# Redesigning a minibinder for glycerol dehydrogenase

The target is glycerol dehydrogenase from Enterobacteriaceae.

Target sequence: MDRIIQSPGKYIQGAGAIKRLGDYLKPLAERWLVVGDKFVLGFAEEMLRKSLADAGLAAEIAPFGGECSHNEINRLRDIAGNAKCTAVLGIGGGKTLDTAKALAHFMNVPVAIAPPSPPPMHRAARCR

Starting binder sequence: SDYVLDVDPFTLQGQRWAVLWFIPEEIAGKDYEQSDPLIDGYVATLRRKDGKLRAVIEKVDDN

Backbone model:
Amino acid sequence: MDRIIQSPGKYIQGAGAIKRLGDYLKPLAERWLVVGDKFVLGFAEEMLRKSLADAGLAAEIAPFGGECSHNEINRLRDIAGNAKCTAVLGIGGGKTLDTAKALAHFMNVPVAIAPPSPPPMHRAARCR
Amino acid sequence: SDYVLDVDPFTLQGQRWAVLWFIPEEIAGKDYEQSDPLIDGYVATLRRKDGKLRAVIEKVDDN
């Protein structure tokens, strides 16, 4: 089993940490296509835009259409090209992340993924 | 509230990557482990155990 071991270089913790997302992305690129599922964007889009703008990054927000398909990747590639994006951020569930990974690969640009949080542990859920 | 953990950007298969874990406040002080697939059988794993955080990228499949 091949392995890359990477000690954590930075740990940034605190309430409202999404506001500092742009600081994390800035070392990779300055013009980002953000592929996000509609649910996540419904409550996070304003904070995402502000975080990237505060870091001096351009953000093109592209809601994921729901299917990881050739047509969807081409649609997103056109959006990224028109906005001159040089990196892709995927935020959401597995299909959204897979689409962001594939798009960044085809564009040959950096990719950042923000997977879904671990579910909150609800100790009483099994004892109902 | 949520917490963000950042692994320094890395190169995998000729491509620059970052993984950004948002850890909910209700679990941030507890032990946990989360693995997220990358490409070609590589997986990013974040683990908190005994008050220590560790992030690793490793290949799970020998392809």

All structures and outcomes here are computed rather than measured, and real binding may differ.

## Round 1: F22V

Q: Should the F22V variant be considered a downgrade from the template, our best design so far and at present the starting binder?

A: Yes, a large predicted downgrade. In the binder's second strand, F22 rests against target I18 and A114, and its backbone hydrogen-bonds to target S117. With valine, the binder cannot be placed reliably. A short, branched side chain probably cannot fill this hydrophobic site. The template stays.

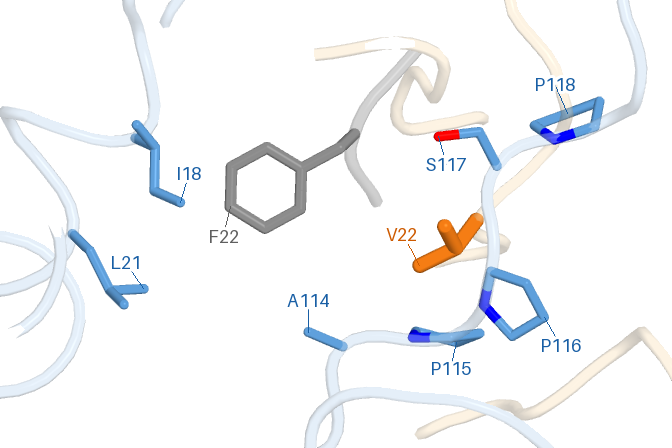
F22V overlaid on the template's pose, with the old side chain gray, the new one orange, and target residues including I18, A114 and S117 blue. Dashes in these pictures mark polar contacts in a single prediction; a bond that most other predictions lack is treated as absent in the text.

## Round 2: D6Y, D36I and Y42W

Q: Is the interaction with the target likely to be reinforced by D6Y, D36I and Y42W?

A: Yes, likely reinforced, and this becomes the template. In the binder's first strand, Y6 keeps the contact with target Y24 and adds I12. Binder I36, in the third strand, meets target P115 as the aspartate does, while position 42 only grazes the target before and after. Trading two charges for greasier side chains plausibly suits these nonpolar partners, though we cannot credit any single replacement.

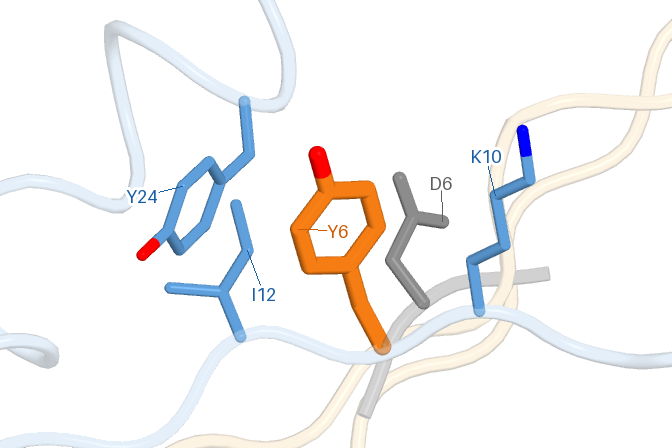
D6Y beside target K10, I12 and Y24.

## Round 3: S1F

Q: Is the binder predicted to bind better with S1F?

A: No, worse. S1, at the binder's looped tip, lies against target A15. Phenylalanine goes to target F43 instead, and binder D2 gains a backbone hydrogen bond with target A15. The ring may pull the tip into a less favorable arrangement.

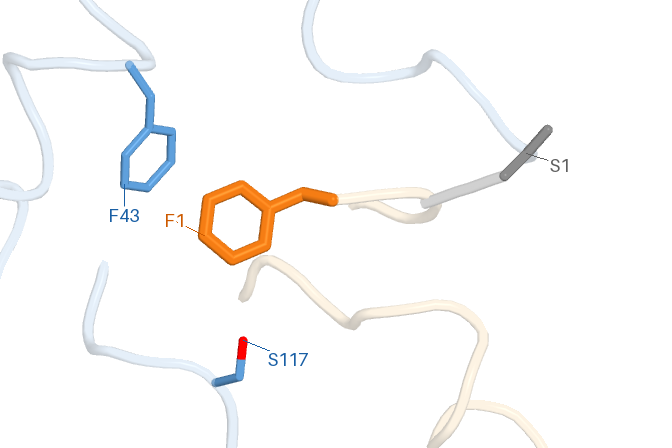
S1F with target F43 and S117, the template overlaid on the variant's pose.

## Round 4: S1Y

Q: Should we regard S1Y as a downgrade from the template?

A: Yes, a predicted downgrade. Tyrosine keeps the serine's contact with target A15 and adds G14, so the contacts do not explain the loss. Both aromatic replacements fall short, suggesting that bulk is unwelcome here. Binder S1 stays.

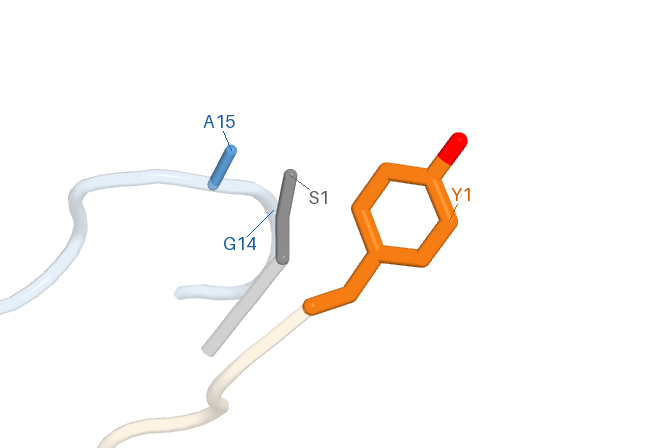
S1Y next to target G14 and A15.

## Round 5: L5Y, Y6W and E58M

Q: Are L5Y, Y6W and E58M likely to reinforce the interaction?

A: No, it is likely left as is. The binder shifts, and its position 5 moves from target Y11 to P8 and K10. Binder W6 keeps target Y24, leaves I12 and lies along G9 to Y11, while binder M58 meets target R3. Meanwhile, binder P24 and I27 lose target S117 and P118. Gains and losses appear to cancel, and the template stands.

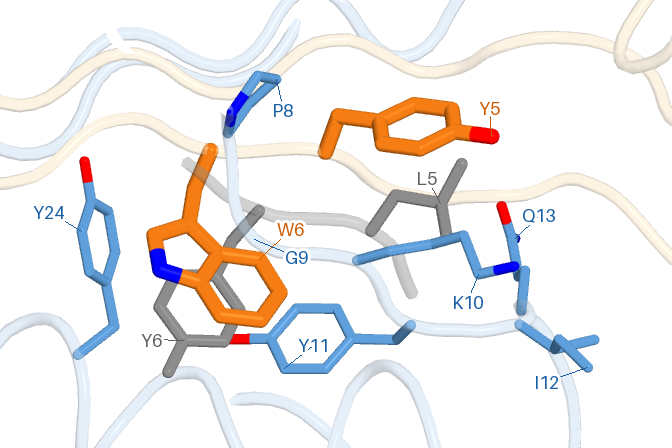
Y6W and L5Y with target P8 through Q13 and Y24.

## Round 6: A18R, F22A and Q34I

Q: Do we expect better binding with A18R, F22A and Q34I?

A: No, the prediction is worse. Binder R18 keeps the backbone hydrogen bonds to target V111 and I113 but leans on target L28 in place of A112. Binder A22 loses the phenylalanine's hold on target I18 and A114, and binder I34 retains only target P118. Losing the ring is a reasonable suspect, given round 1, but the three effects are mixed.

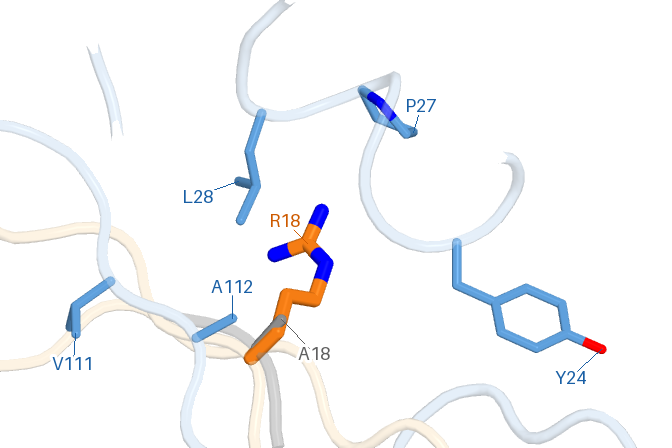
A18R among target Y24, P27, L28, V111 and A112.

## Round 7: Q34I

Q: Should Q34I on its own be considered a downgrade?

A: No, a predicted upgrade, and it joins the template. In the binder's third strand, Q34 touches target P115 and P118 and hydrogen-bonds to the backbone of P116. Isoleucine keeps just P118, while binder I36 gains target I113. A nonpolar, strand-favoring residue may suit this proline-rich surface enough to outweigh a lost hydrogen bond. Notice that its companions in round 6 mask this benefit.

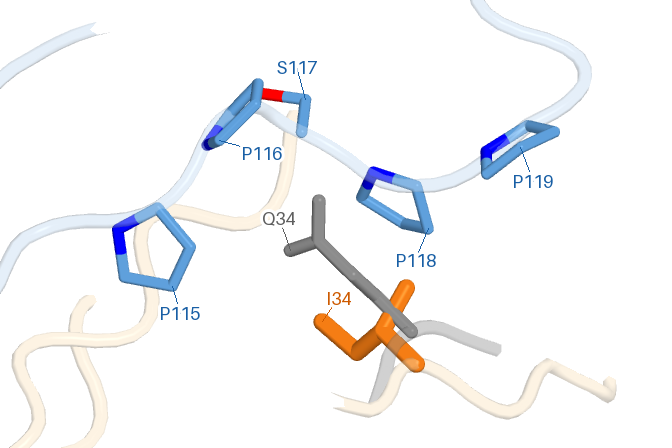
Q34I beside target P115 through P119.

## Round 8: F10Y, R16Y and I34M

Q: Is the interaction likely to be reinforced by F10Y, R16Y and I34M?

A: No, likely undermined, and severely. Tyrosine at binder position 16 keeps target P110 and V111, but loses the arginine's contact with L28 and its hydrogen bond to the P27 backbone. Binder M34 lets go of target P118. Binder Y10 settles closer to target Q6, apparently too little compensation for two weakened sites.

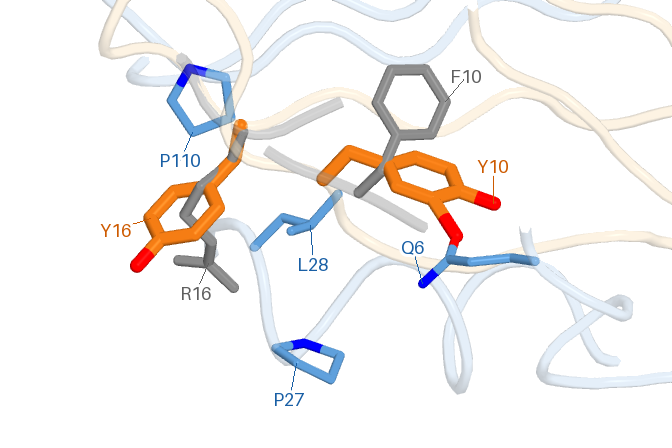
R16Y and F10Y with target Q6, P27, L28 and P110.

## Round 9: F10S

Q: Does F10S give better predicted binding?

A: No, worse. Either residue, in the binder's first strand, only brushes target Q6. The losses lie in the fifth strand, where binder A55 and I57 give up backbone hydrogen bonds to target Q6 and I4, and binder E58 leaves target R3. Perhaps F10 supports the fold that positions that strand.

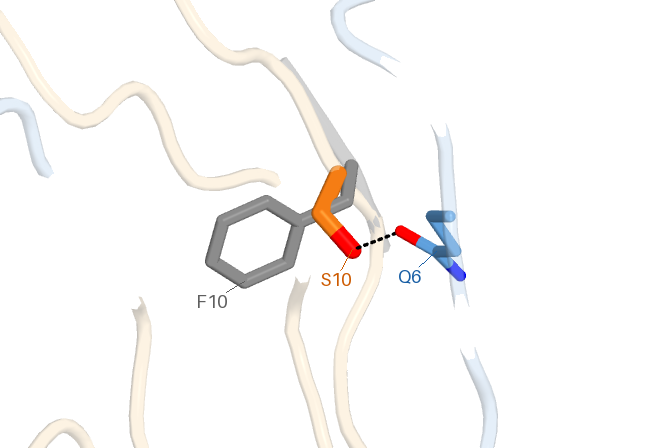
F10S near target Q6.

## Round 10: R16M

Q: Would we call the R16M variant a downgrade?

A: Yes, a large predicted downgrade. In the binder's second strand, R16 lies against target L28 and P110 and hydrogen-bonds to the P27 backbone. With methionine, no dependable arrangement of the complex emerges. Methionine offers a long nonpolar chain but lacks arginine's charged, hydrogen-donating tip. That tip probably matters, which also fits the tyrosine in round 8.

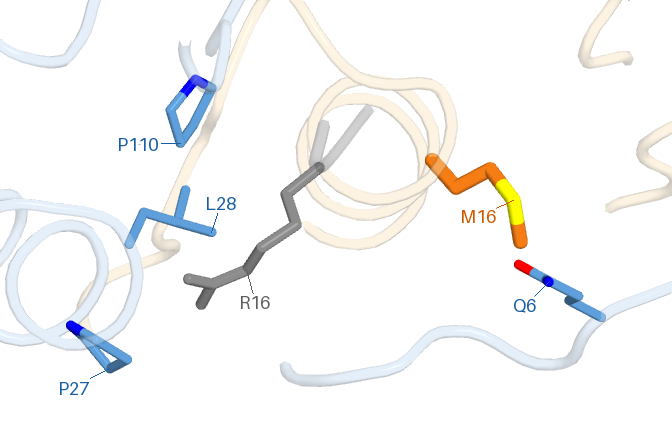
R16M overlaid on the template's pose, with target Q6, P27, L28 and P110.

## Round 11: F22L

Q: Is F22L likely to reinforce the interaction?

A: No, likely to leave it as is. Binder F22 currently touches target A114 and bonds through its backbone to S117, whereas leucine nestles against target I18. Set beside valine and alanine, this suggests that the site needs hydrophobic reach more than an aromatic ring. The template keeps F22.

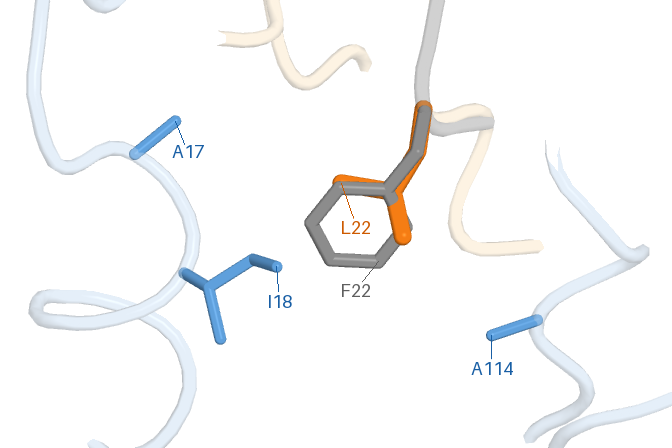
F22L among target A17, I18 and A114.

## Round 12: L5F and A18S

Q: Is the binder expected to bind better with L5F and A18S?

A: No, worse. Binder L5 both touches target I12 and pairs with its backbone, and phenylalanine gives this up for target G9, K10 and Y11. Binder S18 keeps the alanine's contacts but brings a hydroxyl against nonpolar target A112. Either the lost pairing or a poorly satisfied polar group could be responsible.

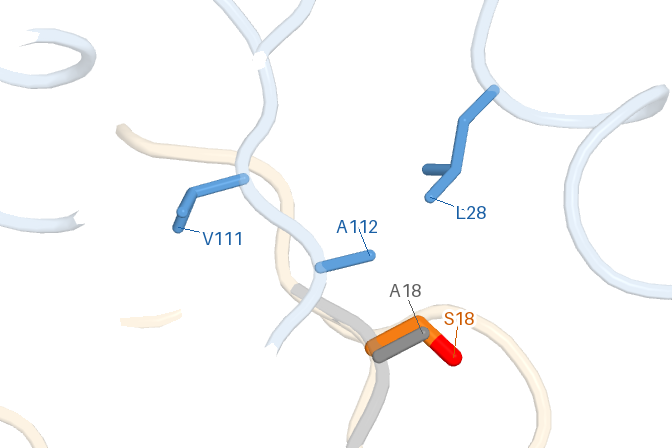
A18S with target L28, V111 and A112.

## Round 13: A18W and I57L

Q: Should the variant with A18W and I57L count as a downgrade?

A: Yes, a predicted downgrade. Binder W18 keeps the alanine's contacts and adds target Y24, L25, P27 and L28. Binder L57 preserves the backbone bond to target I4, though neighboring E58 loses target R3. Tryptophan may crowd its site, or leucine may unsettle the fifth strand. More contacts need not mean a better fit.

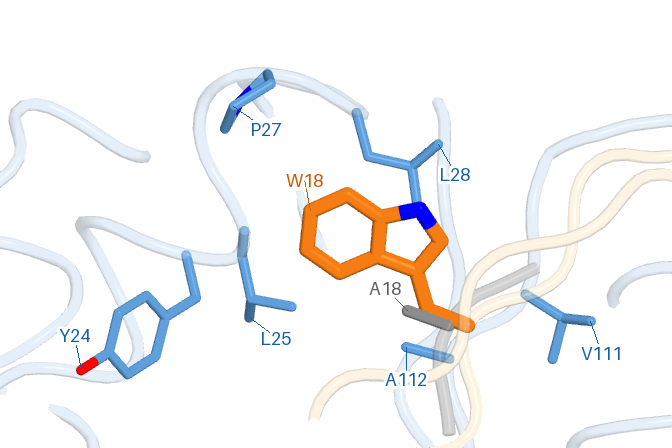
A18W among target Y24, L25, P27, L28, V111 and A112.

## Round 14: Y3L, W17D and F22S

Q: Are Y3L, W17D and F22S likely to strengthen the interaction?

A: No, likely to undermine it greatly, and the binder finds no reliable placement. In the template, Y3 only skims the target, but W17 lies on target K101 and V111, and F22 on target A114. Small polar residues probably strip away that packing, even though aspartate could in principle pair with the lysine. We cannot apportion the loss.

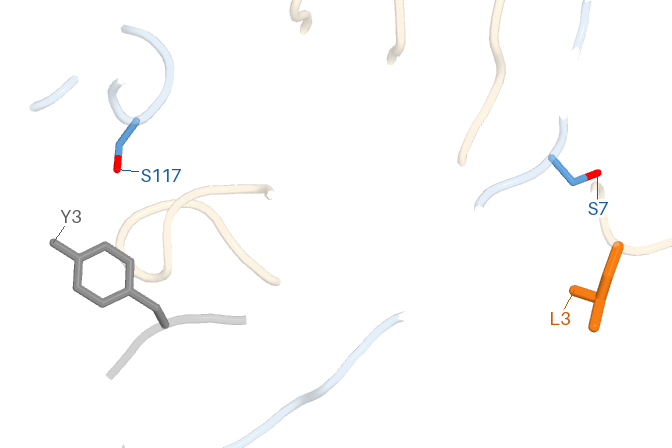
Y3L overlaid on the template's pose, with target S7 and S117.

## Round 15: D2Y, W17M and K59Y

Q: Is modelled binding better with D2Y, W17M and K59Y?

A: No, worse. Binder position 2 loosens its contact with target A15, and M17 keeps target V111 but loses K101. Binder Y59 preserves the backbone bond to target D2. Tryptophan's broad face may cover the lysine's stem better than methionine can, although that replacement is not isolated.

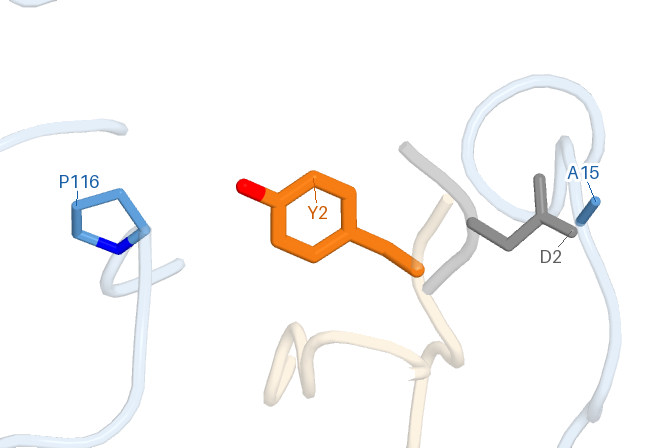
D2Y with target A15 and P116.

## Round 16: P9Y and A44I

Q: Should we consider P9Y with A44I a downgrade?

A: No, a predicted upgrade, and both enter the template. In the binder's first strand, P9 hardly reaches the target, whereas tyrosine rests on target L28 and hydrogen-bonds to the backbone of Y24. Binder L5, F22 and P24 also gain contacts, though F22 loses its bond to target S117. Binder position 44 has no lasting target contact either way. Tyrosine is the likelier contributor, but isoleucine could help by stabilizing the fourth strand.

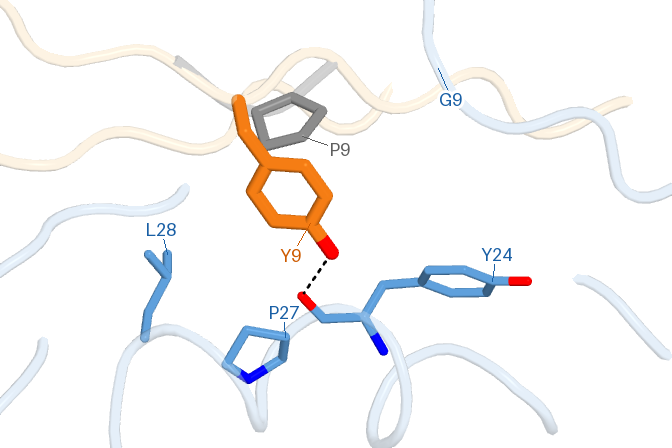
P9Y with target G9, Y24, P27 and L28.

## Round 17: D8A

Q: Is the interaction likely to be reinforced by D8A?

A: No, likely left as is. Binder D8 merely grazes target S7, and alanine makes no consistent contact. Binder F22 regains its bond to target S117, while binder W21 loses target P115. The aspartate seems to contribute little, and the template is unchanged.

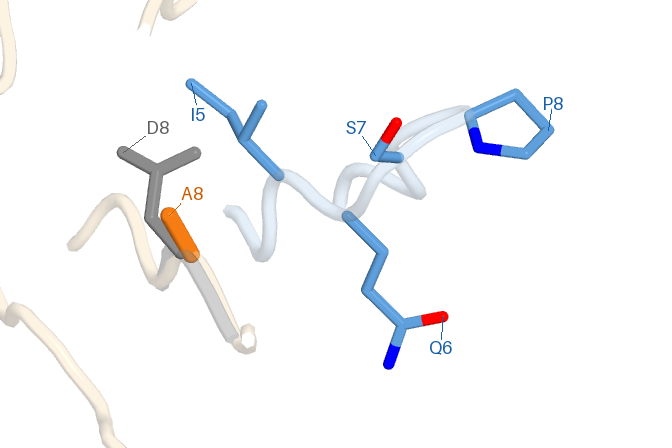
D8A near target I5, Q6, S7 and P8.

## The resulting design

The best design is the template from round 16, carrying D6Y, P9Y, Q34I, D36I, Y42W and A44I. It is predicted to be far better than the start, with a confidently modelled interface.

Final sequence: SDYVLYVDYFTLQGQRWAVLWFIPEEIAGKDYEISIPLIDGWVITLRRKDGKLRAVIEKVDDN

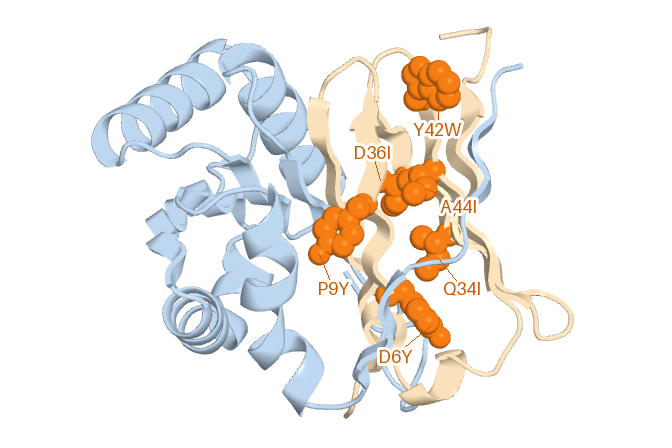
The whole final complex, with the target pale blue, the binder pale orange and side chains that differ from the start as orange spheres.

## What does this target want?

The predictions favor backbone pairing surrounded by hydrophobic packing. Binder R16, A18 and L20 pair with the target strand at V111 and I113, while binder L5 and K59 pair with target I12 and D2.

Along the binder's second strand, they favor arginine at 16, reaching the target backbone around P27 and L28, and a sizeable hydrophobe, phenylalanine or leucine, at 22. Tryptophan at 17 and alanine at 18 also look worth keeping, though that evidence comes from combined replacements.

On the flanks, isoleucine is favored at binder position 34, near the target's prolines. Isoleucine at 36 and tyrosines at 6 and 9 belong to favorable combinations, with Y9 engaging the target helix at Y24 and L28.

The predictions argue against shrinking binder position 22, giving up arginine at 16, placing aromatic rings at 1, or reducing F10 to serine, however little that residue seems to touch the target.